# Reshaping a nanobody against a methyltransferase domain

Our target was a methyltransferase type 11 domain-containing protein from Streptomycetaceae, possibly just one domain of it. Its binding site was a largely hydrophobic stretch of beta strands, flanked by helices and loops.

Target sequence: MAEARRVLCPGGRIVLVGQDWDAVMVDSDDAELTRTIVHARADLLSAPRAGRQYRNLLLNGGFDDVTVEVHTSVFTDPAMLALPTMLVERACTSGAVGRDQADEWLAEQRRRAEADRFLIALPFFVAAASA

Starting nanobody: EVQLQASGGGFVQPGGSLRLSCAASGYLFSFNMVGWFRQAPGKEREFVSAILFNPGGTTYYADSVKGRFTISRDNSKNTVYLQMNSLRAEDTATYYCAPANVIIVGGGPTLYDYWGQGTQVTVSS

Folding the sequences together gives this model.
Amino acid sequence: MAEARRVLCPGGRIVLVGQDWDAVMVDSDDAELTRTIVHARADLLSAPRAGRQYRNLLLNGGFDDVTVEVHTSVFTDPAMLALPTMLVERACTSGAVGRDQADEWLAEQRRRAEADRFLIALPFFVAAASA
Amino acid sequence: EVQLQASGGGFVQPGGSLRLSCAASGYLFSFNMVGWFRQAPGKEREFVSAILFNPGGTTYYADSVKGRFTISRDNSKNTVYLQMNSLRAEDTATYYCAPANVIIVGGGPTLYDYWGQGTQVTVSS
């Protein structure tokens, strides 16, 4: 990566974007189970926390004008129930949570959505630099 | 699994306009950045524009298209658009949309793993 950048993008900017799947925030009455679900799904990814490293990656690569921000997207629309559904199904398939636990947790999330009390937040990093 | 499908290409005269659409299947754009890329015959695929999933909808443009192209999204339709105005012959290419975690603005290609079919844009008098 580092050596290719000096030839292929003179004066250009690079932007790295990565969600932090280890830091997904889900409002739930069962905080311990929620942490288990979030971390179990994150553990299935090759680089669930890669965004935390982007600034150092760019600095070590010799880029200029390195910046980094974190943005946190907040979702309250019931259409976004697809996100916690994916999280718990991956956690269940991995063996980290049982089917009954998964069903109860997701049922809570659906009840929250029906009552306009659903909230999930997902941080992501945006790092930028000049070649 | 998210799949993106580009459409809306066609033939247009210089100075004309087209609007491309990038429709998503599966999970929403809320997870990533979506980019538009293009490839002309005999050339490498290059970055055109990208839009982030953040509250402000931060956008990026290649220098060659700034001021002429506008990227936007409609979350209710799971679709990203590229409005292309003041088209020029050098904009002739196959245009692709893809989820992206890396872009190089004004440089060569930076790619997500998968490319769907593109949509052809031809600008000719």
């Amino acid at each position: 990566m580092a050596e290719a950048r000096r030839v292929l993008c003179p004066g250009g900017r690079i932007v790295l974007v990565g969600q932090d799947w280890d830091a997904v925030m889900v409002d739930s009455d069962d905080a311990e189970l929620t942490r288990t679900i979030v971390h179990a799904r994150a553990d299935l990814l090759s680089a669930p926390r890669a965004g935390r490293q982007y600034r150092n990656l760019l600095l070590n690569g010799g880029f200029d004008d390195v910046t980094v921000e974190v943005h946190t997207s907040v979702f309250t629309d019931p259409a976004m129930l697809a996100l916690p559904t994916m999280l718990v199904e991956r956690a269940c398939t991995s063996g980290a949570v049982g089917r009954d636990q998964a069903d109860e947790w997701l049922a809570e999330q659906r009840r929250r959505a029906e009552a306009d009390r659903f909230l999930i937040a997902l941080p992501f990093f945006v790092a930028a630099a000049s070649a | 699994e998210v799949q993106l499908q580009a459409s809306g290409g066609g033939f247009v005269q210089p100075g004309g306009s087209l609007r491309l659409s990038c429709a998503a299947s599966g999970y929403l754009f809320s997870f990533n950045m979506v980019g538009w890329f293009r490839q002309a015959p005999g050339k490498e695929r290059e970055f055109v524009s990208a839009i982030l999933f953040n509250p402000g909808g931060t956008t990026y443009y290649a220098d060659s298209v700034k001021g002429r192209f506008t990227i936007s999204r409609d979350n209710s339709k799971n679709t990203v658009y590229l409005q292309m105005n003041s088209l020029r012959a050098e904009d002739t290419a196959t245009y692709y949309c893809a989820p992206a975690n890396v872009i190089i603005v004004g440089g060569g290609p930076t790619l997500y793993d998968y490319w769907g079919q593109g949509t052809q844009v031809t600008v000719s008098s």

Numbering ran sequentially along each chain, without an antibody scheme. Every structure and outcome here came from computation, and nothing was measured.

At the outset, the nanobody's CDR3 lay along a target strand, with N101, I103 and V105 making backbone hydrogen bonds to target V17, V15 and R13, respectively. Each design mutated the running best, initially this starting nanobody.

## N32->Q, N54->Y and I103->L

The first design combined N32->Q, N54->Y and I103->L, and it came out behind in the prediction. Q32 gained packing against target V17, G18, Q19 and F124, and Y54 added target S73. L103 kept its backbone bond to target V15 but stopped packing there. That loss may have mattered, although no mutation was tested alone.

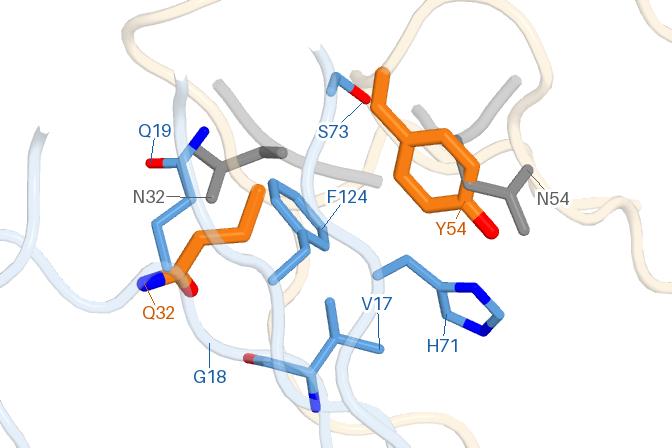
N32->Q and N54->Y, with old side chains gray and new ones orange, beside target V17, Q19, H71 and F124 in blue. The close-ups each come from a single predicted structure, whose polar contacts are dashed; the text follows the consensus of the predictions, so the two can differ.

## V105->I

In CDR3, V105->I was predicted to boost binding. Both residues made the same backbone bond to target R13, so the contacts did not explain the gain from one extra carbon. This design became the running best.

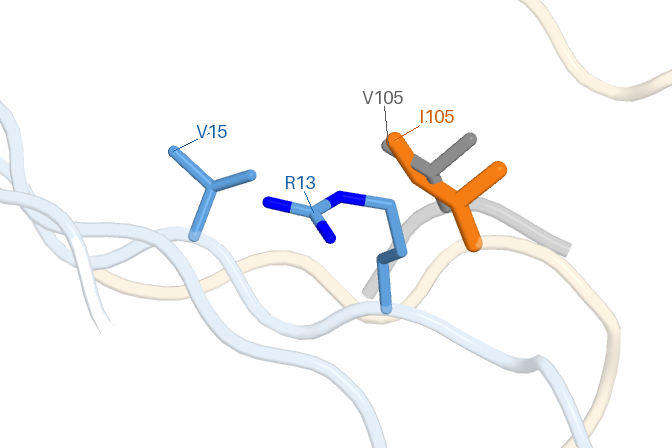
V105->I beside target R13 and V15.

## F29->W, F53->L and P55->I

Together, F29->W, F53->L and P55->I underperformed in silico. The larger W29 reached beyond target M80 and L83 to W21, A82 and M86. In CDR2, however, L53 stayed peripheral, I55 gave up proline's packing on target T72 and S73, and binder N54 left target H71. Those losses perhaps outweighed the gain.

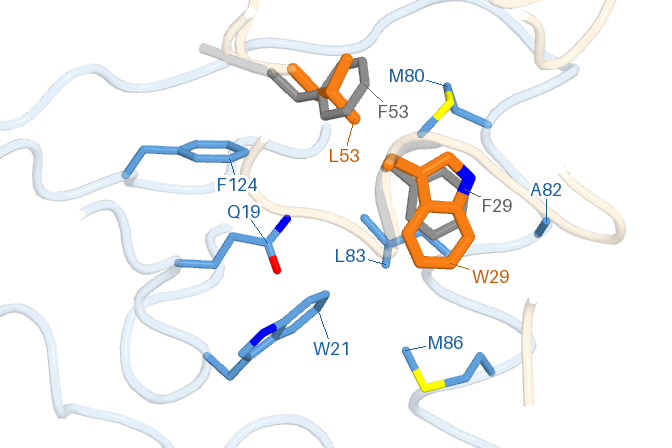
F29->W and F53->L with target W21, M80, L83 and F124.

## G107->M

G107->M was expected to hurt. Glycine had only grazed target C9, whereas methionine packed against it. The added contact did not account for the result; possibly this part of CDR3 accommodated a long side chain poorly.

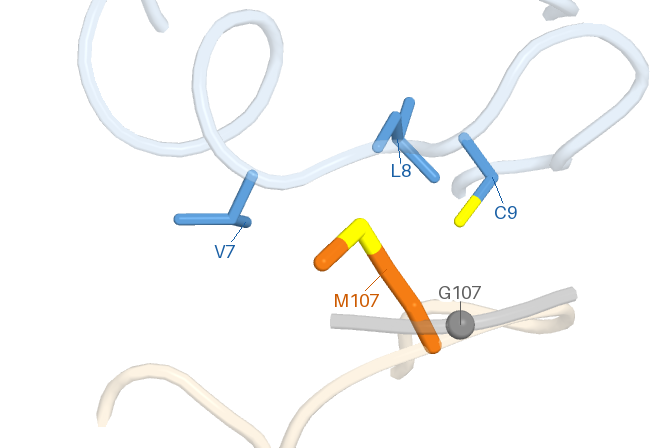
G107->M near target V7, L8 and C9.

## P55->R, I103->Y and G107->L

The design carrying P55->R, I103->Y and G107->L came out far behind in the prediction. Previously, P55 had rested against target T72 and S73, and I103 against target V15. The mutant could not be placed reliably on the target, leaving no new contacts to interpret.

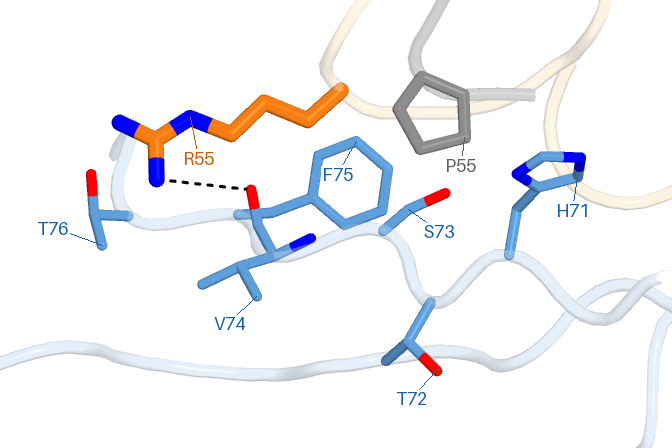
P55->R alongside target H71 through T76.

## F31->V, N32->I and D113->K

With F31->V, N32->I and D113->K, the nanobody outperformed the running best in silico. Neither V31 nor K113 held a steady target contact. I32 covered target V17, G18, Q19 and F124, as asparagine had in the running best, but without its hydrogen bond to the Q19 backbone. Elsewhere, binder F29 gained target W21, and binder N101 added a hydrogen bond to target V17.

An aliphatic side chain plausibly suited the nonpolar patch around position 32, though its contribution was not isolated. All three mutations were carried forward.

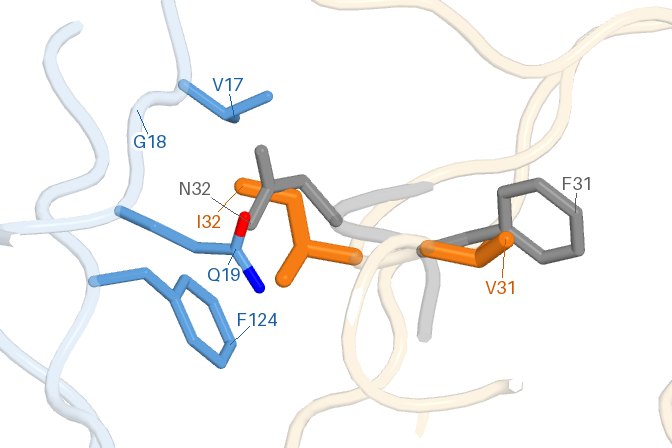
N32->I and F31->V near target V17, G18, Q19 and F124, with the old binder laid onto the new pose.

## L111->F

L111->F left predicted binding about unchanged. Leucine had brushed target A4, while the ring settled against target E3 and V7. More contact with this helix brought no clear benefit, and leucine stayed.

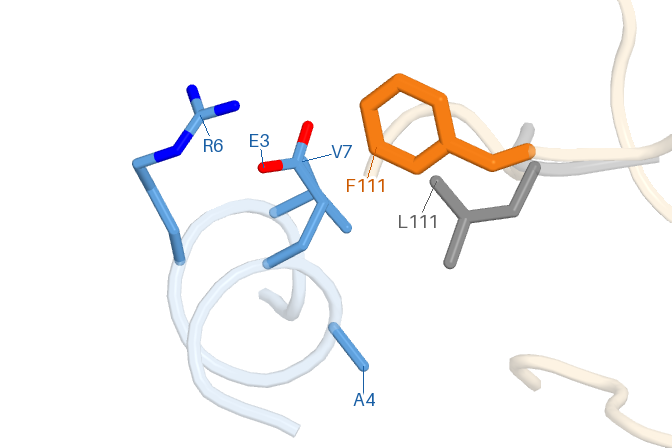
L111->F beside target E3, A4 and V7.

## Y27->R, F29->G and G108->P

The combination of Y27->R, F29->G and G108->P was predicted to diminish binding. F29 had nestled among target W21, F75, M80, A82 and L83, and glycine surrendered nearly all of that. R27 also loosened the contact with target A82, while P108 gained packing on target V7. Stripping aromatic rings from a hydrophobic patch was the likeliest cost.

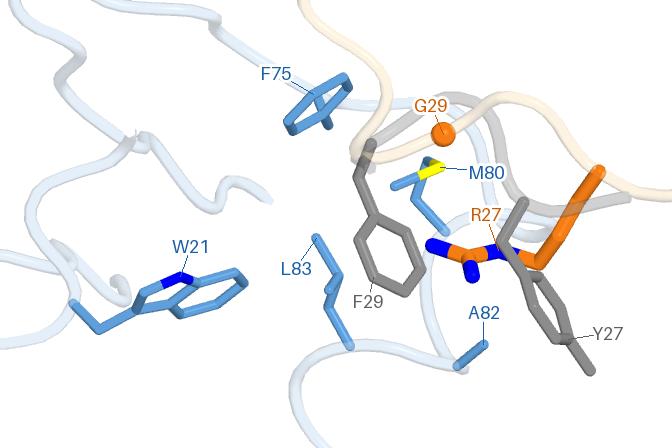
F29->G and Y27->R with target W21, F75, M80, A82 and L83.

## I105->E

Back at position 105, I105->E underperformed in silico. Glutamate preserved the backbone bond to target R13 and packed on target V15. You might have expected a salt bridge to that arginine, but none appeared, so the charge may have sat uncompensated beside a nonpolar surface.

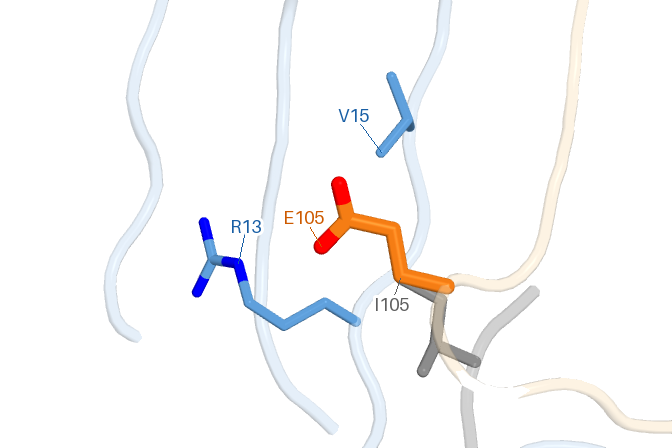
I105->E next to target R13 and V15.

## I105->F

At the same position, I105->F came out behind in the prediction. Phenylalanine retained the backbone bond and added packing on target R13. As with glutamate, though, binder F29 lost target W21 and binder I32 lost target G18, suggesting that both replacements disturbed the fit of CDR1.

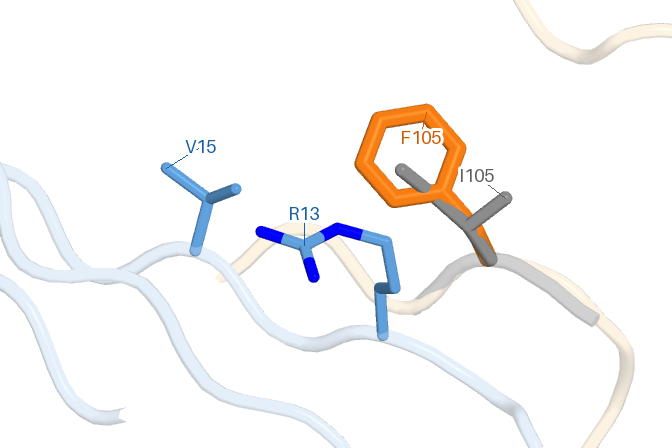
I105->F next to target R13 and V15.

## N101->R

N101->R was expected to help. Arginine kept the backbone pairing with target V17 and traded asparagine's additional hydrogen bond for packing on that valine, while binder L28 picked up target M80. Arginine's long hydrocarbon stem probably suited this nonpolar neighbor. The design became the running best.

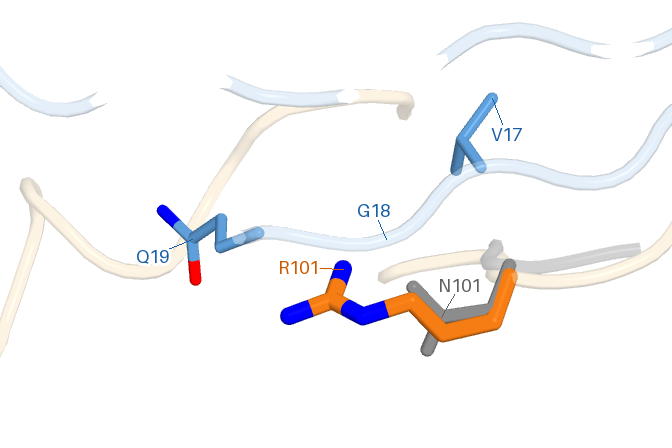
N101->R with target V17, G18 and Q19.

## Y27->P, V102->P and L111->G

Introducing Y27->P, V102->P and L111->G was predicted to diminish binding sharply. Position 27 lost target M86, position 102 no longer packed on target I14 and L16, and position 111 lost target A4 and V7. Proline, with its constrained backbone, may also have fitted the paired strand badly, but the three effects could not be separated.

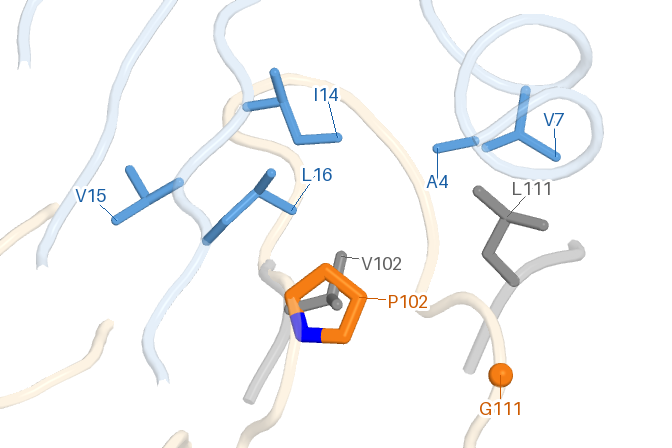
V102->P and L111->G with target A4, V7, I14 and L16.

## I104->V

The design with I104->V finished roughly level in the prediction. Either branched side chain packed against target L8, suggesting that the extra carbon mattered little. The running best kept isoleucine.

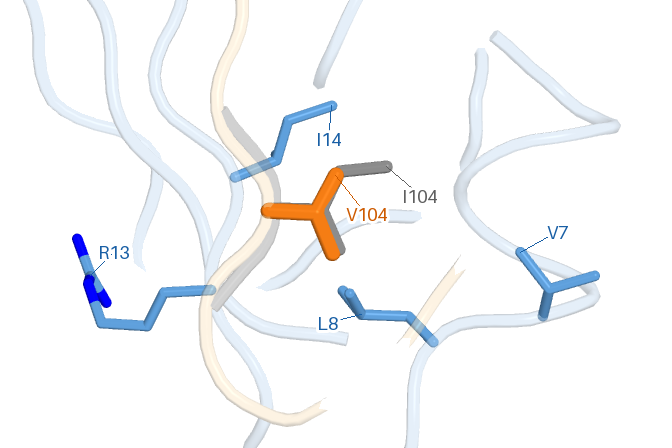
I104->V near target L8, R13 and I14.

## I32->Y

In CDR1, I32->Y underperformed by a wide margin in silico. Tyrosine held on to target Q19 and F124 but lost V17 and G18, and binder R101 also stopped packing on target V17. The ring was probably too bulky for the space that isoleucine had filled.

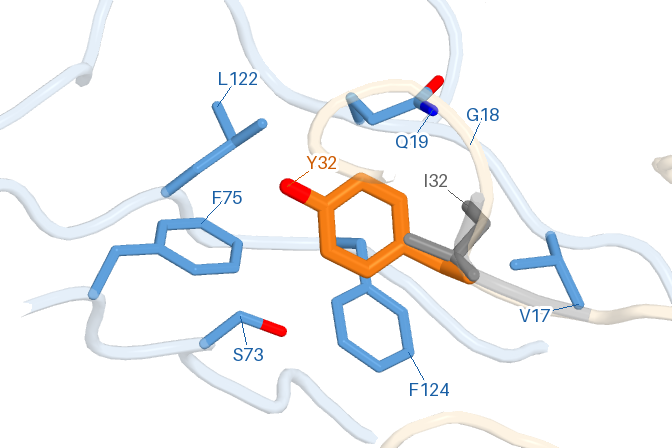
I32->Y among target V17, G18, Q19 and F124.

## G107->A

G107->A made no appreciable difference to predicted binding. Like glycine, alanine only skimmed target V7 and C9. Set beside methionine, this suggested a preference for small residues here. Glycine was retained.

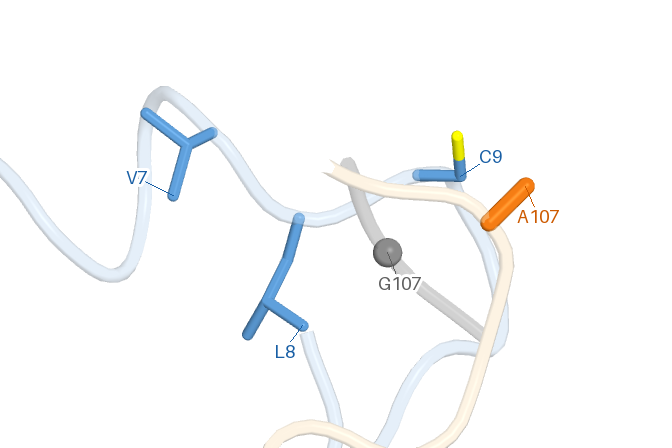
G107->A near target V7, L8 and C9.

## The final design: F31->V, N32->I, N101->R, V105->I and D113->K

The overall best was the design that introduced N101->R. It came out far ahead of the starting nanobody in the prediction, with a confidently modelled interface.

Final nanobody: EVQLQASGGGFVQPGGSLRLSCAASGYLFSVIMVGWFRQAPGKEREFVSAILFNPGGTTYYADSVKGRFTISRDNSKNTVYLQMNSLRAEDTATYYCAPARVIIIGGGPTLYKYWGQGTQVTVSS

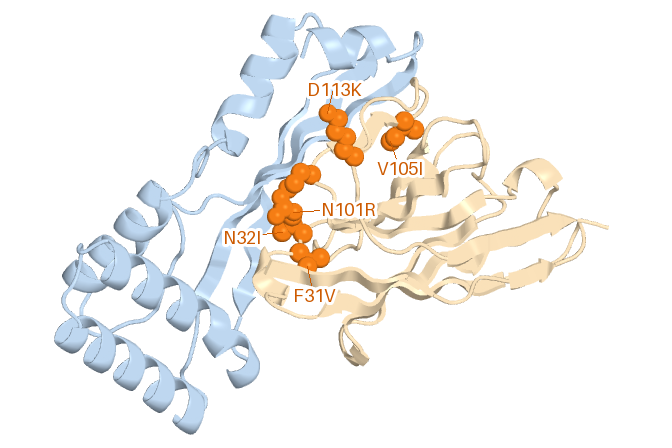
The final complex, with the target pale blue, the binder pale orange and the mutated side chains as orange spheres.

So what did this target want from a binder? The predictions favored a CDR3 that paired its backbone with target V17, V15 and R13 through positions 101, 103 and 105. Arginine was preferred to asparagine at 101, followed by branched hydrophobic residues: V102, I103, isoleucine or valine at 104, and isoleucine at 105. In CDR1, they favored phenylalanine at 29 against the patch around target W21, F75 and L83, and a compact aliphatic residue at 32 against target V17 and F124.

The predictions argued against tyrosine at binder position 32, glutamate or phenylalanine at 105, and a long side chain at 107. More tentatively, since these mutations came in groups, they discouraged removing the rings at 27 and 29, replacing P55 or I103, and putting proline at 102. Above all, they favored keeping the paired strand and the CDR1 packing intact together.